# Shaping a nanobody against a Catellatospora oxidoreductase

Our target is a PPOX class F420-dependent oxidoreductase from Catellatospora, possibly just one domain of the protein.

Here is its sequence: MPSVADLPFGNYLLLTTFRRDGRAVPTPVWAVRDGADIVVWTVSDSGKVKRLRRSSKVTISDCDVRGKVTGPTIPARARLMDAPATAAVRELLIKKYGLLGRITLWGSRVRRGVDGTVGVRITDPAAPRTP

Our binder is a nanobody, and it starts like this: QVQLVESGGGLVQPGGSLRLSCAASGFSLSNYLVNWYRQVPGQGLEWVTSIFANGNTNYADSVKGRFTVSRDNPKSTVSLQMNSLKPEDTGVYYCMALNERRAGDYHWGQGTQVTVSS

Predicted structure:
Amino acid sequence: MPSVADLPFGNYLLLTTFRRDGRAVPTPVWAVRDGADIVVWTVSDSGKVKRLRRSSKVTISDCDVRGKVTGPTIPARARLMDAPATAAVRELLIKKYGLLGRITLWGSRVRRGVDGTVGVRITDPAAPRTP
Amino acid sequence: QVQLVESGGGLVQPGGSLRLSCAASGFSLSNYLVNWYRQVPGQGLEWVTSIFANGNTNYADSVKGRFTVSRDNPKSTVSLQMNSLKPEDTGVYYCMALNERRAGDYHWGQGTQVTVSS
């Protein structure tokens, strides 16, 4: 079965969260691989974080910078990380995106403060497969 | 009873064609995207193509130009036309339907065997 560990992606991942009424809200995000998992860094006070606090069920896809899907869309579980875990994954972002990663992290920190961003760890869904 | 069933597999010579079908029963595919995967024994699943609820499609580079995916929402089916088949296209083909409007709502088929051999 396809898993998060096997999903190829480049510089962007399309992370789709769902509103209470079921409406899909796709967002292209910077993402890095951490072993079998994918880690996303995002703004703490955002619609996607609010939706993730309600439900960890998401879909993910490889995408370009504009959010155009460039591979399969798979189900996944996305869980918000606490502050120590978020800090630990920022180095992965900097390693992947270099100077742009540092500028983006610094700019977000200036606008939102140290706790203004949060990491999101993406893993395989717990839901059973159909027969 | 809700299920997703692939059909249309078989034995074909290199250069030949097959048309696979992915049929939903007990539910409508109209809000679902459908992924096609294939699996060669001893290897993991390989993504082949996707068709979204709105009809947009994406293809893996290995099948682009040879395979065409289409949907027929009134019949709750998705079809995969496979042309110019090669031995490396051999495998069990699975469809997976994923609801674009409801998180965690997805279904797998049981697979259909495609064998491309001289």

The site centres on a target stretch running from the loop residues V69 to T73 into the strand residues I74 and P75. Around it lie F18, K57 and T59 on strands, M1 and P2 at the N-terminus, and P128 and R129 in the tail. We number each chain sequentially, without an antibody numbering scheme.

Nobody has measured binding here: every structure and every effect is a computed prediction. A script picks the changes, and each mutant is built on, and compared with, the best design so far, which we call the incumbent.

## 1. Positions 33, 106 and 107

We begin with L to D at position 33, Y to W at position 106 and H to Q at position 107. The modelled interaction gets much weaker.

In the starting design, L33 of CDR1 rests against target T73, Y106 of CDR3 lies on target P75, and H107 has no steady partner. The mutant has no reliable placement, so we cannot read its contacts. Putting a charged aspartate against T73 may be costly, but we cannot separate the three changes.

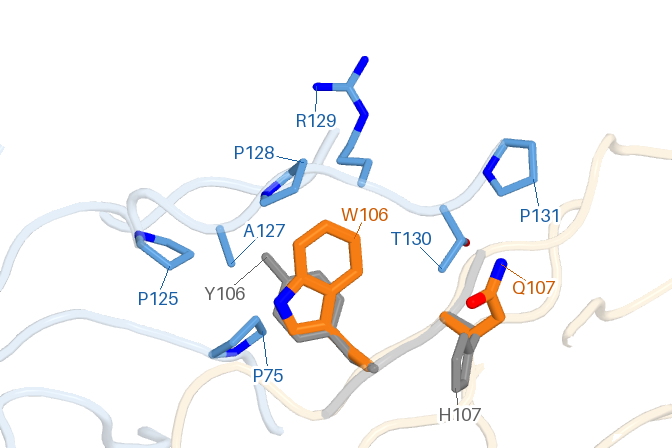
Y to W at position 106 and H to Q at position 107, overlaid on the earlier pose near target P75, P128 and R129, with old side chains gray, new ones orange and target residues blue. Here and below, any dashes link polar atoms that lie close in one sampled model; the discussion ignores those that don't recur across predictions.

## 2. Position 98

Next comes L to A at position 98, on its own. The predicted effect is strongly negative.

This CDR3 leucine nestles against target T59, I74 and P75, and with alanine the model cannot settle on a pose. A methyl group is presumably too small to cover that largely nonpolar patch.

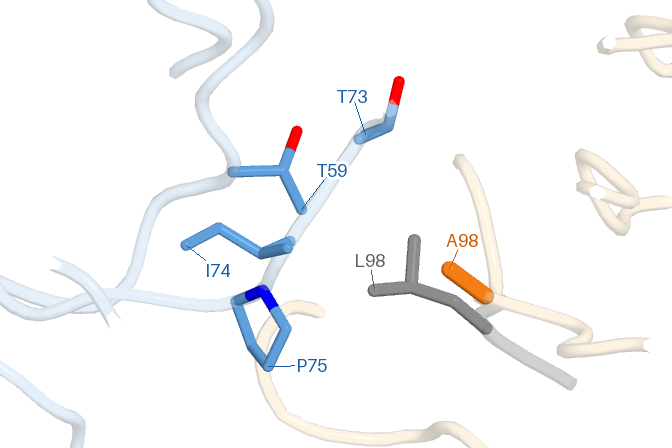
L to A at position 98, beside target T59, T73, I74 and P75.

## 3. Positions 50, 102 and 106

This mutant combines S to I at position 50, R to H at position 102 and Y to R at position 106. Its modelled interaction is weaker.

S50 in CDR2 only brushes target G71 and P72, and R102 grazes target F18 and G22. No dependable pose emerges afterwards. Isoleucine might crowd the target loop, or arginine might be a poor substitute for the ring on P75.

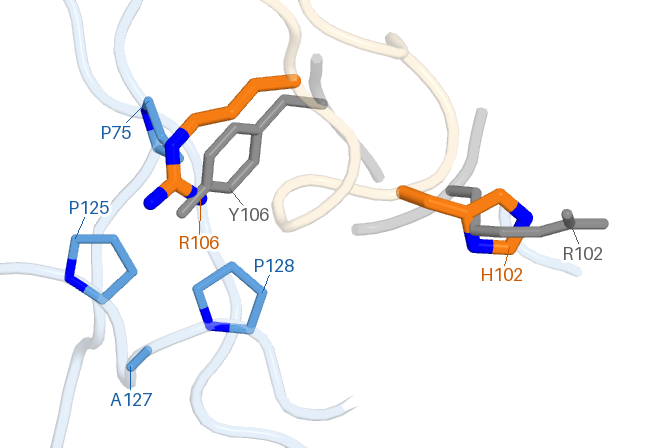
Y to R at position 106 and R to H at position 102, with target P75, P125, A127 and P128.

## 4. Positions 58, 98 and 100

Now take N to R at position 58, L to S at position 98 and E to I at position 100. We get a large negative predicted effect.

The pose becomes uncertain. Gone are the CDR2 asparagine that hydrogen-bonds to the backbone of target V69 and the leucine on the nonpolar patch, while E100 has only glancing contacts to lose. Given the alanine result, the small serine could be explanation enough, though it is not isolated.

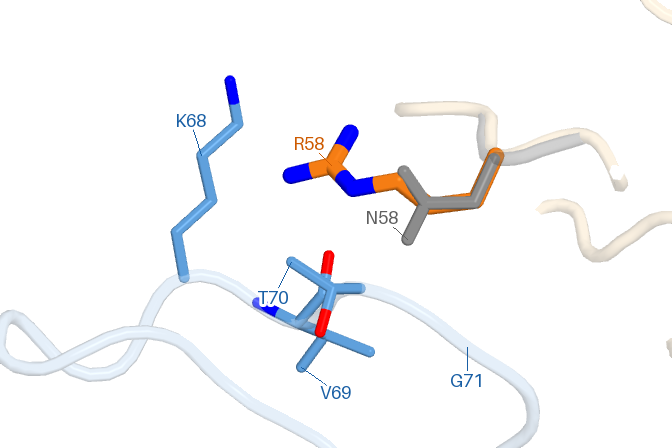
N to R at position 58, superimposed on the earlier pose beside target K68 to G71.

## 5. Position 98

Here the single change is L to I at position 98. The modelled interaction gets stronger.

Where leucine meets target T59, I74 and P75, isoleucine meets T73 and I74. Elsewhere, binder M96 settles onto target P75, and binder Y106 reaches target M1. Isoleucine keeps the hydrophobic bulk but branches closer to the backbone, which may let its neighbours fit better. This mutant becomes the incumbent.

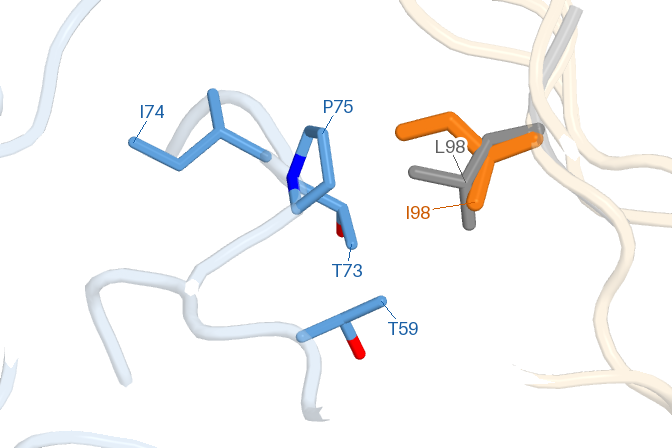
L to I at position 98, among target T59, T73, I74 and P75.

## 6. Positions 35, 96 and 100

Consider N to Y at position 35, M to K at position 96 and E to K at position 100. Together they make the modelled interaction far weaker.

N35 in CDR1 hydrogen-bonds to the backbone of target T73, M96 covers target P75, and E100 skims target F18, G22 and A24. The mutant cannot be placed with confidence. Tyrosine is probably too large to reproduce the bond, and lysine at 96 brings charge to a nonpolar contact; either could matter.

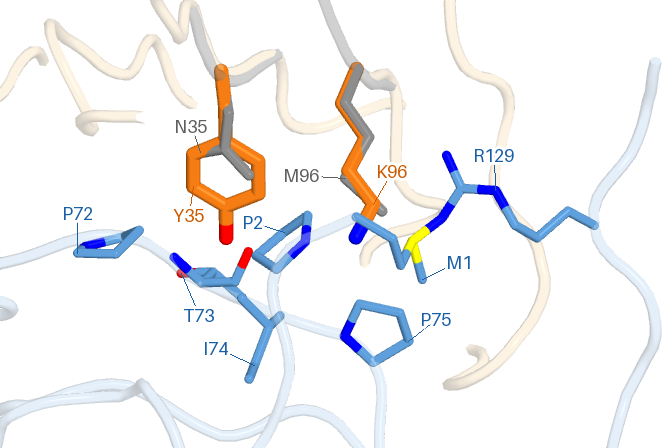
N to Y at position 35 and M to K at position 96, laid over the earlier pose near target P2, T73 and P75.

## 7. Positions 52, 103 and 107

We try F to H at position 52, A to V at position 103 and H to F at position 107. The predicted effect is sharply negative.

In the incumbent, F52 of CDR2 leans on target V69, A103 of CDR3 tucks against target F18 and K57, and H107 has no lasting contact. With no trustworthy pose for the mutant, we can only suspect that valine needs too much room or that histidine suits V69 poorly.

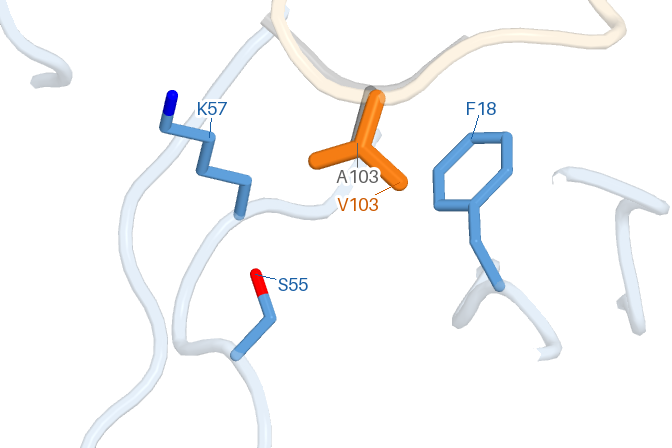
A to V at position 103, next to target F18, S55 and K57.

## 8. Positions 50, 52 and 58

These changes all fall in CDR2: S to G at position 50, F to N at position 52 and N to D at position 58. The modelled interaction weakens greatly.

All three face the target loop from V69 to P72, and the model loses a clear pose. Aspartate cannot donate a side-chain hydrogen bond as asparagine does, while the two smaller residues may leave gaps.

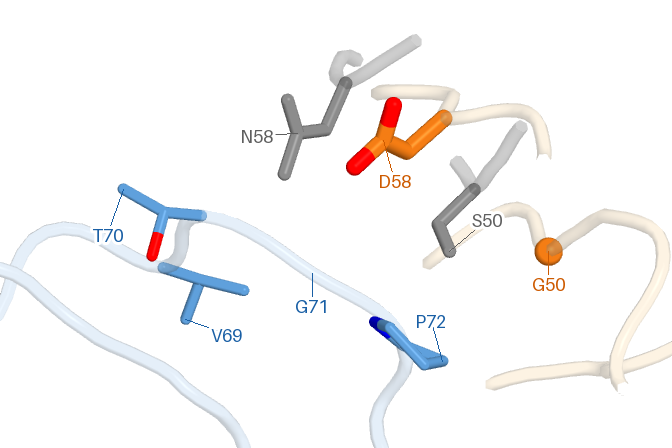
N to D at position 58 and S to G at position 50, along target V69 to P72.

## 9. Positions 33, 52 and 106

Now we have L to H at position 33, F to Q at position 52 and Y to W at position 106. The predicted effect is positive.

H33 stays against target T73. Q52 keeps the contact with target V69 and adds a hydrogen bond to T73, which phenylalanine's side chain cannot make. W106 still covers target P75 but exchanges M1 for P128, a plausible fit for a broad ring among prolines.

Nearby, binder N35 gains contact with target P72, N58 meets target T70, and N56 bonds to the backbone of target V69. Binder I98, however, lets go of target T73 and I74. The credit belongs to the set, and this mutant is our new incumbent. Notice that W106 also appears in mutant 1, with different companions.

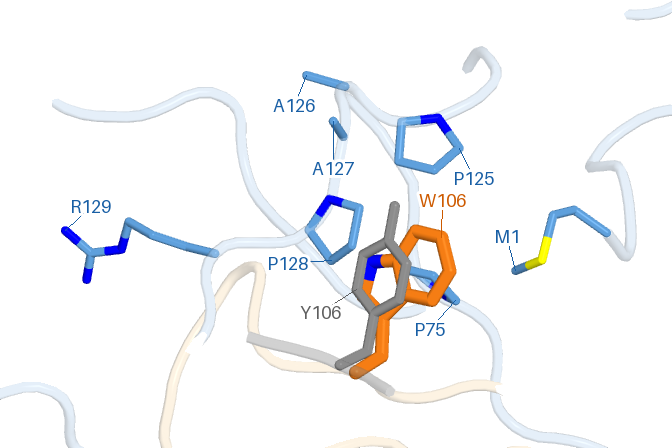
Y to W at position 106, with target M1, P75 and P125 to R129.

## 10. Position 35

The change is N to L at position 35, and the modelled interaction becomes much weaker.

N35 both touches target P72 and bonds to the backbone of T73. Leucine is similar in size but has no polar group, and it yields no convincing pose. That points to the amide's hydrogen bond as important, consistent with the tyrosine in mutant 6.

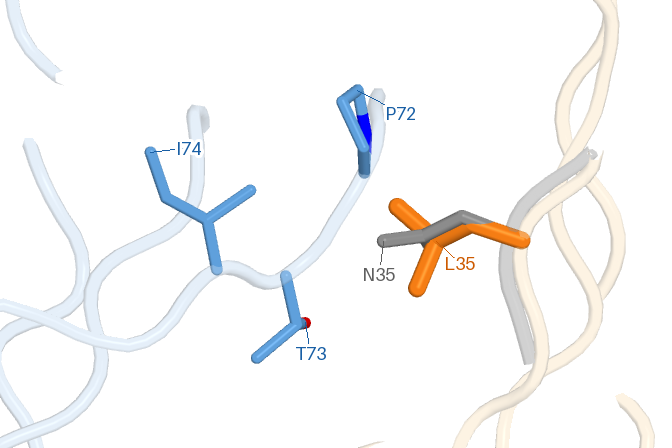
N to L at position 35, placed on the earlier pose beside target P72, T73 and I74.

## 11. Position 50

What about S to T at position 50? The predicted effect is negative.

Both residues only brush target G71 and P72. Yet binder Q52 loses its bond to target T73, N56 its bond to the V69 backbone, and N58 its contact with G71. The added methyl group seems to nudge CDR2 out of alignment.

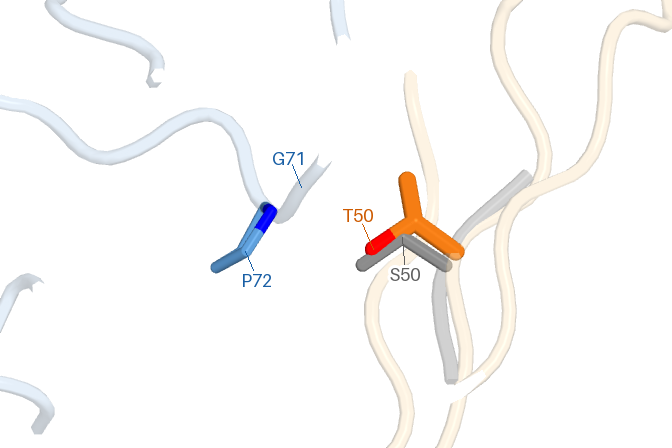
S to T at position 50, facing target G71 and P72.

## 12. Position 33

We restore a starting residue with H to L at position 33. The modelled interaction gets weaker.

Leucine still rests on target T73; binder I98 even regains T73 and I74, and W106 picks up target A127. But binder N35 loses target P72, and Q52 loses both V69 and its bond to T73. Histidine therefore contributes in this setting, perhaps by helping to position those neighbours.

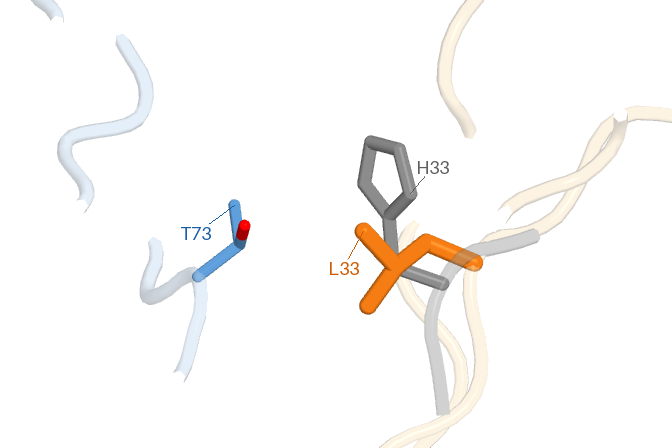
H to L at position 33, against target T73.

## 13. Positions 28, 33 and 106

This mutant carries S to T at position 28, H to P at position 33 and W to Y at position 106. The predicted effect is large and negative.

Position 28 makes no steady contact either way. P33 no longer holds target T73, and the bond from binder Q52 disappears, although I98 regains T73. Y106 keeps target P75 but trades P128 for M1. Proline may distort CDR1, but the smaller ring at 106 could share the blame.

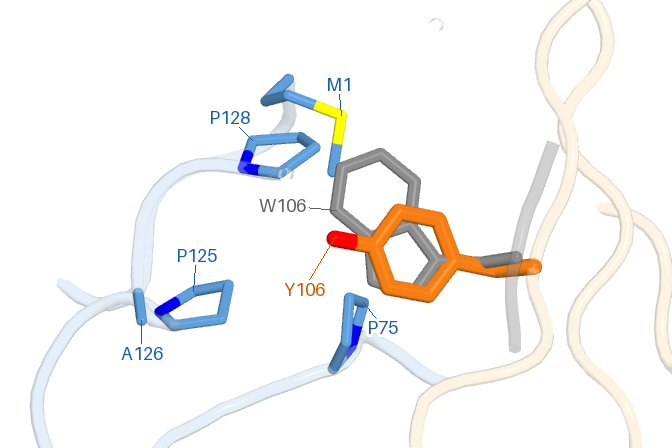
W to Y at position 106, near target M1, P75 and P128.

## 14. Positions 58, 101 and 102

Take N to G at position 58, R to K at position 101 and R to G at position 102. The modelled interaction comes out weaker.

Glycine at 58 gives up the bond to the target V69 backbone and the contacts with T70 and G71, and binder M96 loses target P2. In return, K101 meets target G22, G102 removes a positive charge near target R129, and I98 reaches target T59, I74 and P75. Those gains apparently cannot offset the losses.

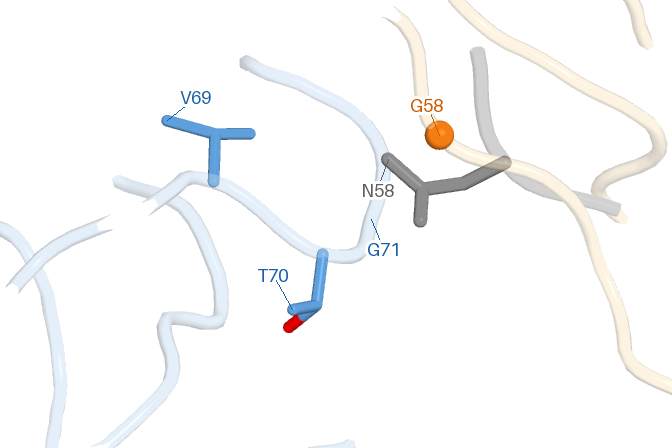
N to G at position 58, beside target V69, T70 and G71.

## 15. Positions 96, 106 and 107

Here we make M to Y at position 96, W to L at position 106 and H to N at position 107. In the prediction, the effect is negative.

Y96 preserves methionine's contacts with target P2 and P75, and N107 just grazes target R129. But L106 holds neither P75 nor P128, and framework L45 slips off target P2. Losing the aromatic surface is a likely, though unproven, cause.

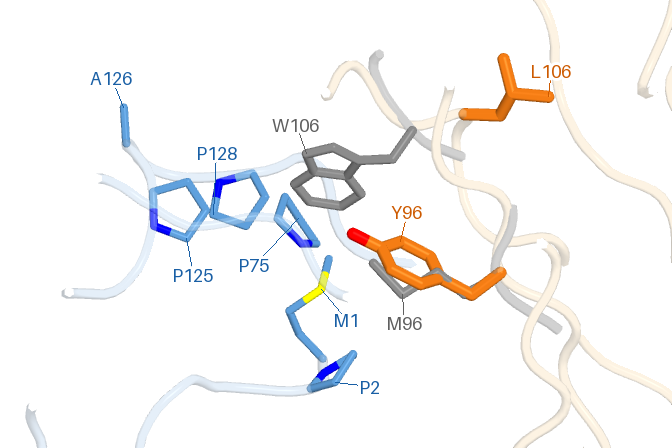
M to Y at position 96 and W to L at position 106, around target P2, P75 and P128.

## 16. Positions 103, 104 and 105

Three neighbours change: A to L at position 103, G to S at position 104 and D to Q at position 105. The modelled interaction is far weaker.

In the incumbent, A103 fits against target F18 and K57, while G104 and D105 lightly touch target R129. The mutant has no reliable pose. Leucine may be too bulky, echoing valine in mutant 7, or the loop may need glycine's flexibility.

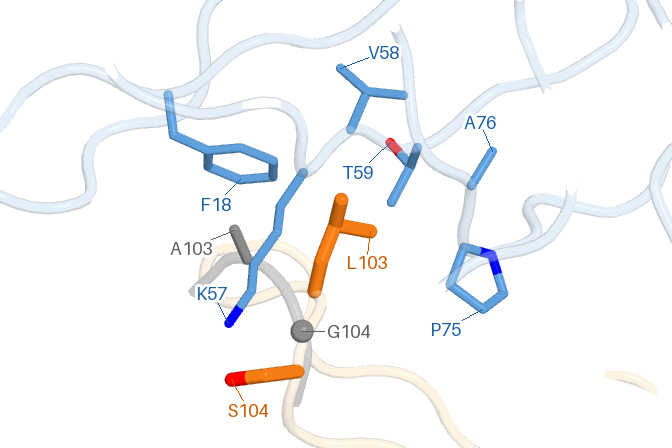
A to L at position 103 and G to S at position 104, near target F18, K57 and T59.

## What this target wants

The best design is mutant 9, which carries H33, Q52, I98 and W106. Its modelled interaction is much stronger than that of the start, although the predicted interface is only moderately confident.

Here is its sequence: QVQLVESGGGLVQPGGSLRLSCAASGFSLSNYHVNWYRQVPGQGLEWVTSIQANGNTNYADSVKGRFTVSRDNPKSTVSLQMNSLKPEDTGVYYCMAINERRAGDWHWGQGTQVTVSS

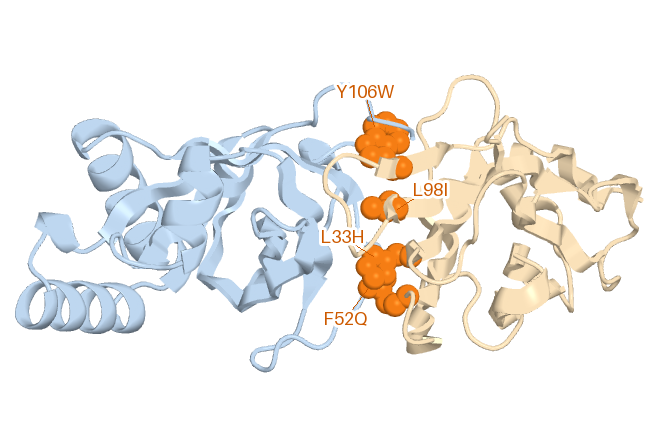
The final complex, with the target pale blue, the binder pale orange and the side chains that differ from the start as orange spheres.

The predictions favor polar partners along the target's V69 to T73 loop. Binder N35, N56 and N58 bond to its backbone, Q52 bonds to T73, and H33 appears to support them. Position 50 does best as a small serine.

Around the target's prolines, they favor nonpolar surface: W106 on P75 and P128, M96 on P2 and P75, and the unvaried framework residues Y37, L45 and W108 at the N-terminus, with W47 on G71 and P72. Position 98 prefers a sizeable hydrophobic residue, with isoleucine ahead when tested, though its direct contacts fade in the best design.

They argue against removing the amide at 35, enlarging 50, or shrinking 98 while it covers the target strands. More tentatively, since those changes come in groups, avoid replacing N58, adding bulk at 103, or giving up the aromatic ring at 106.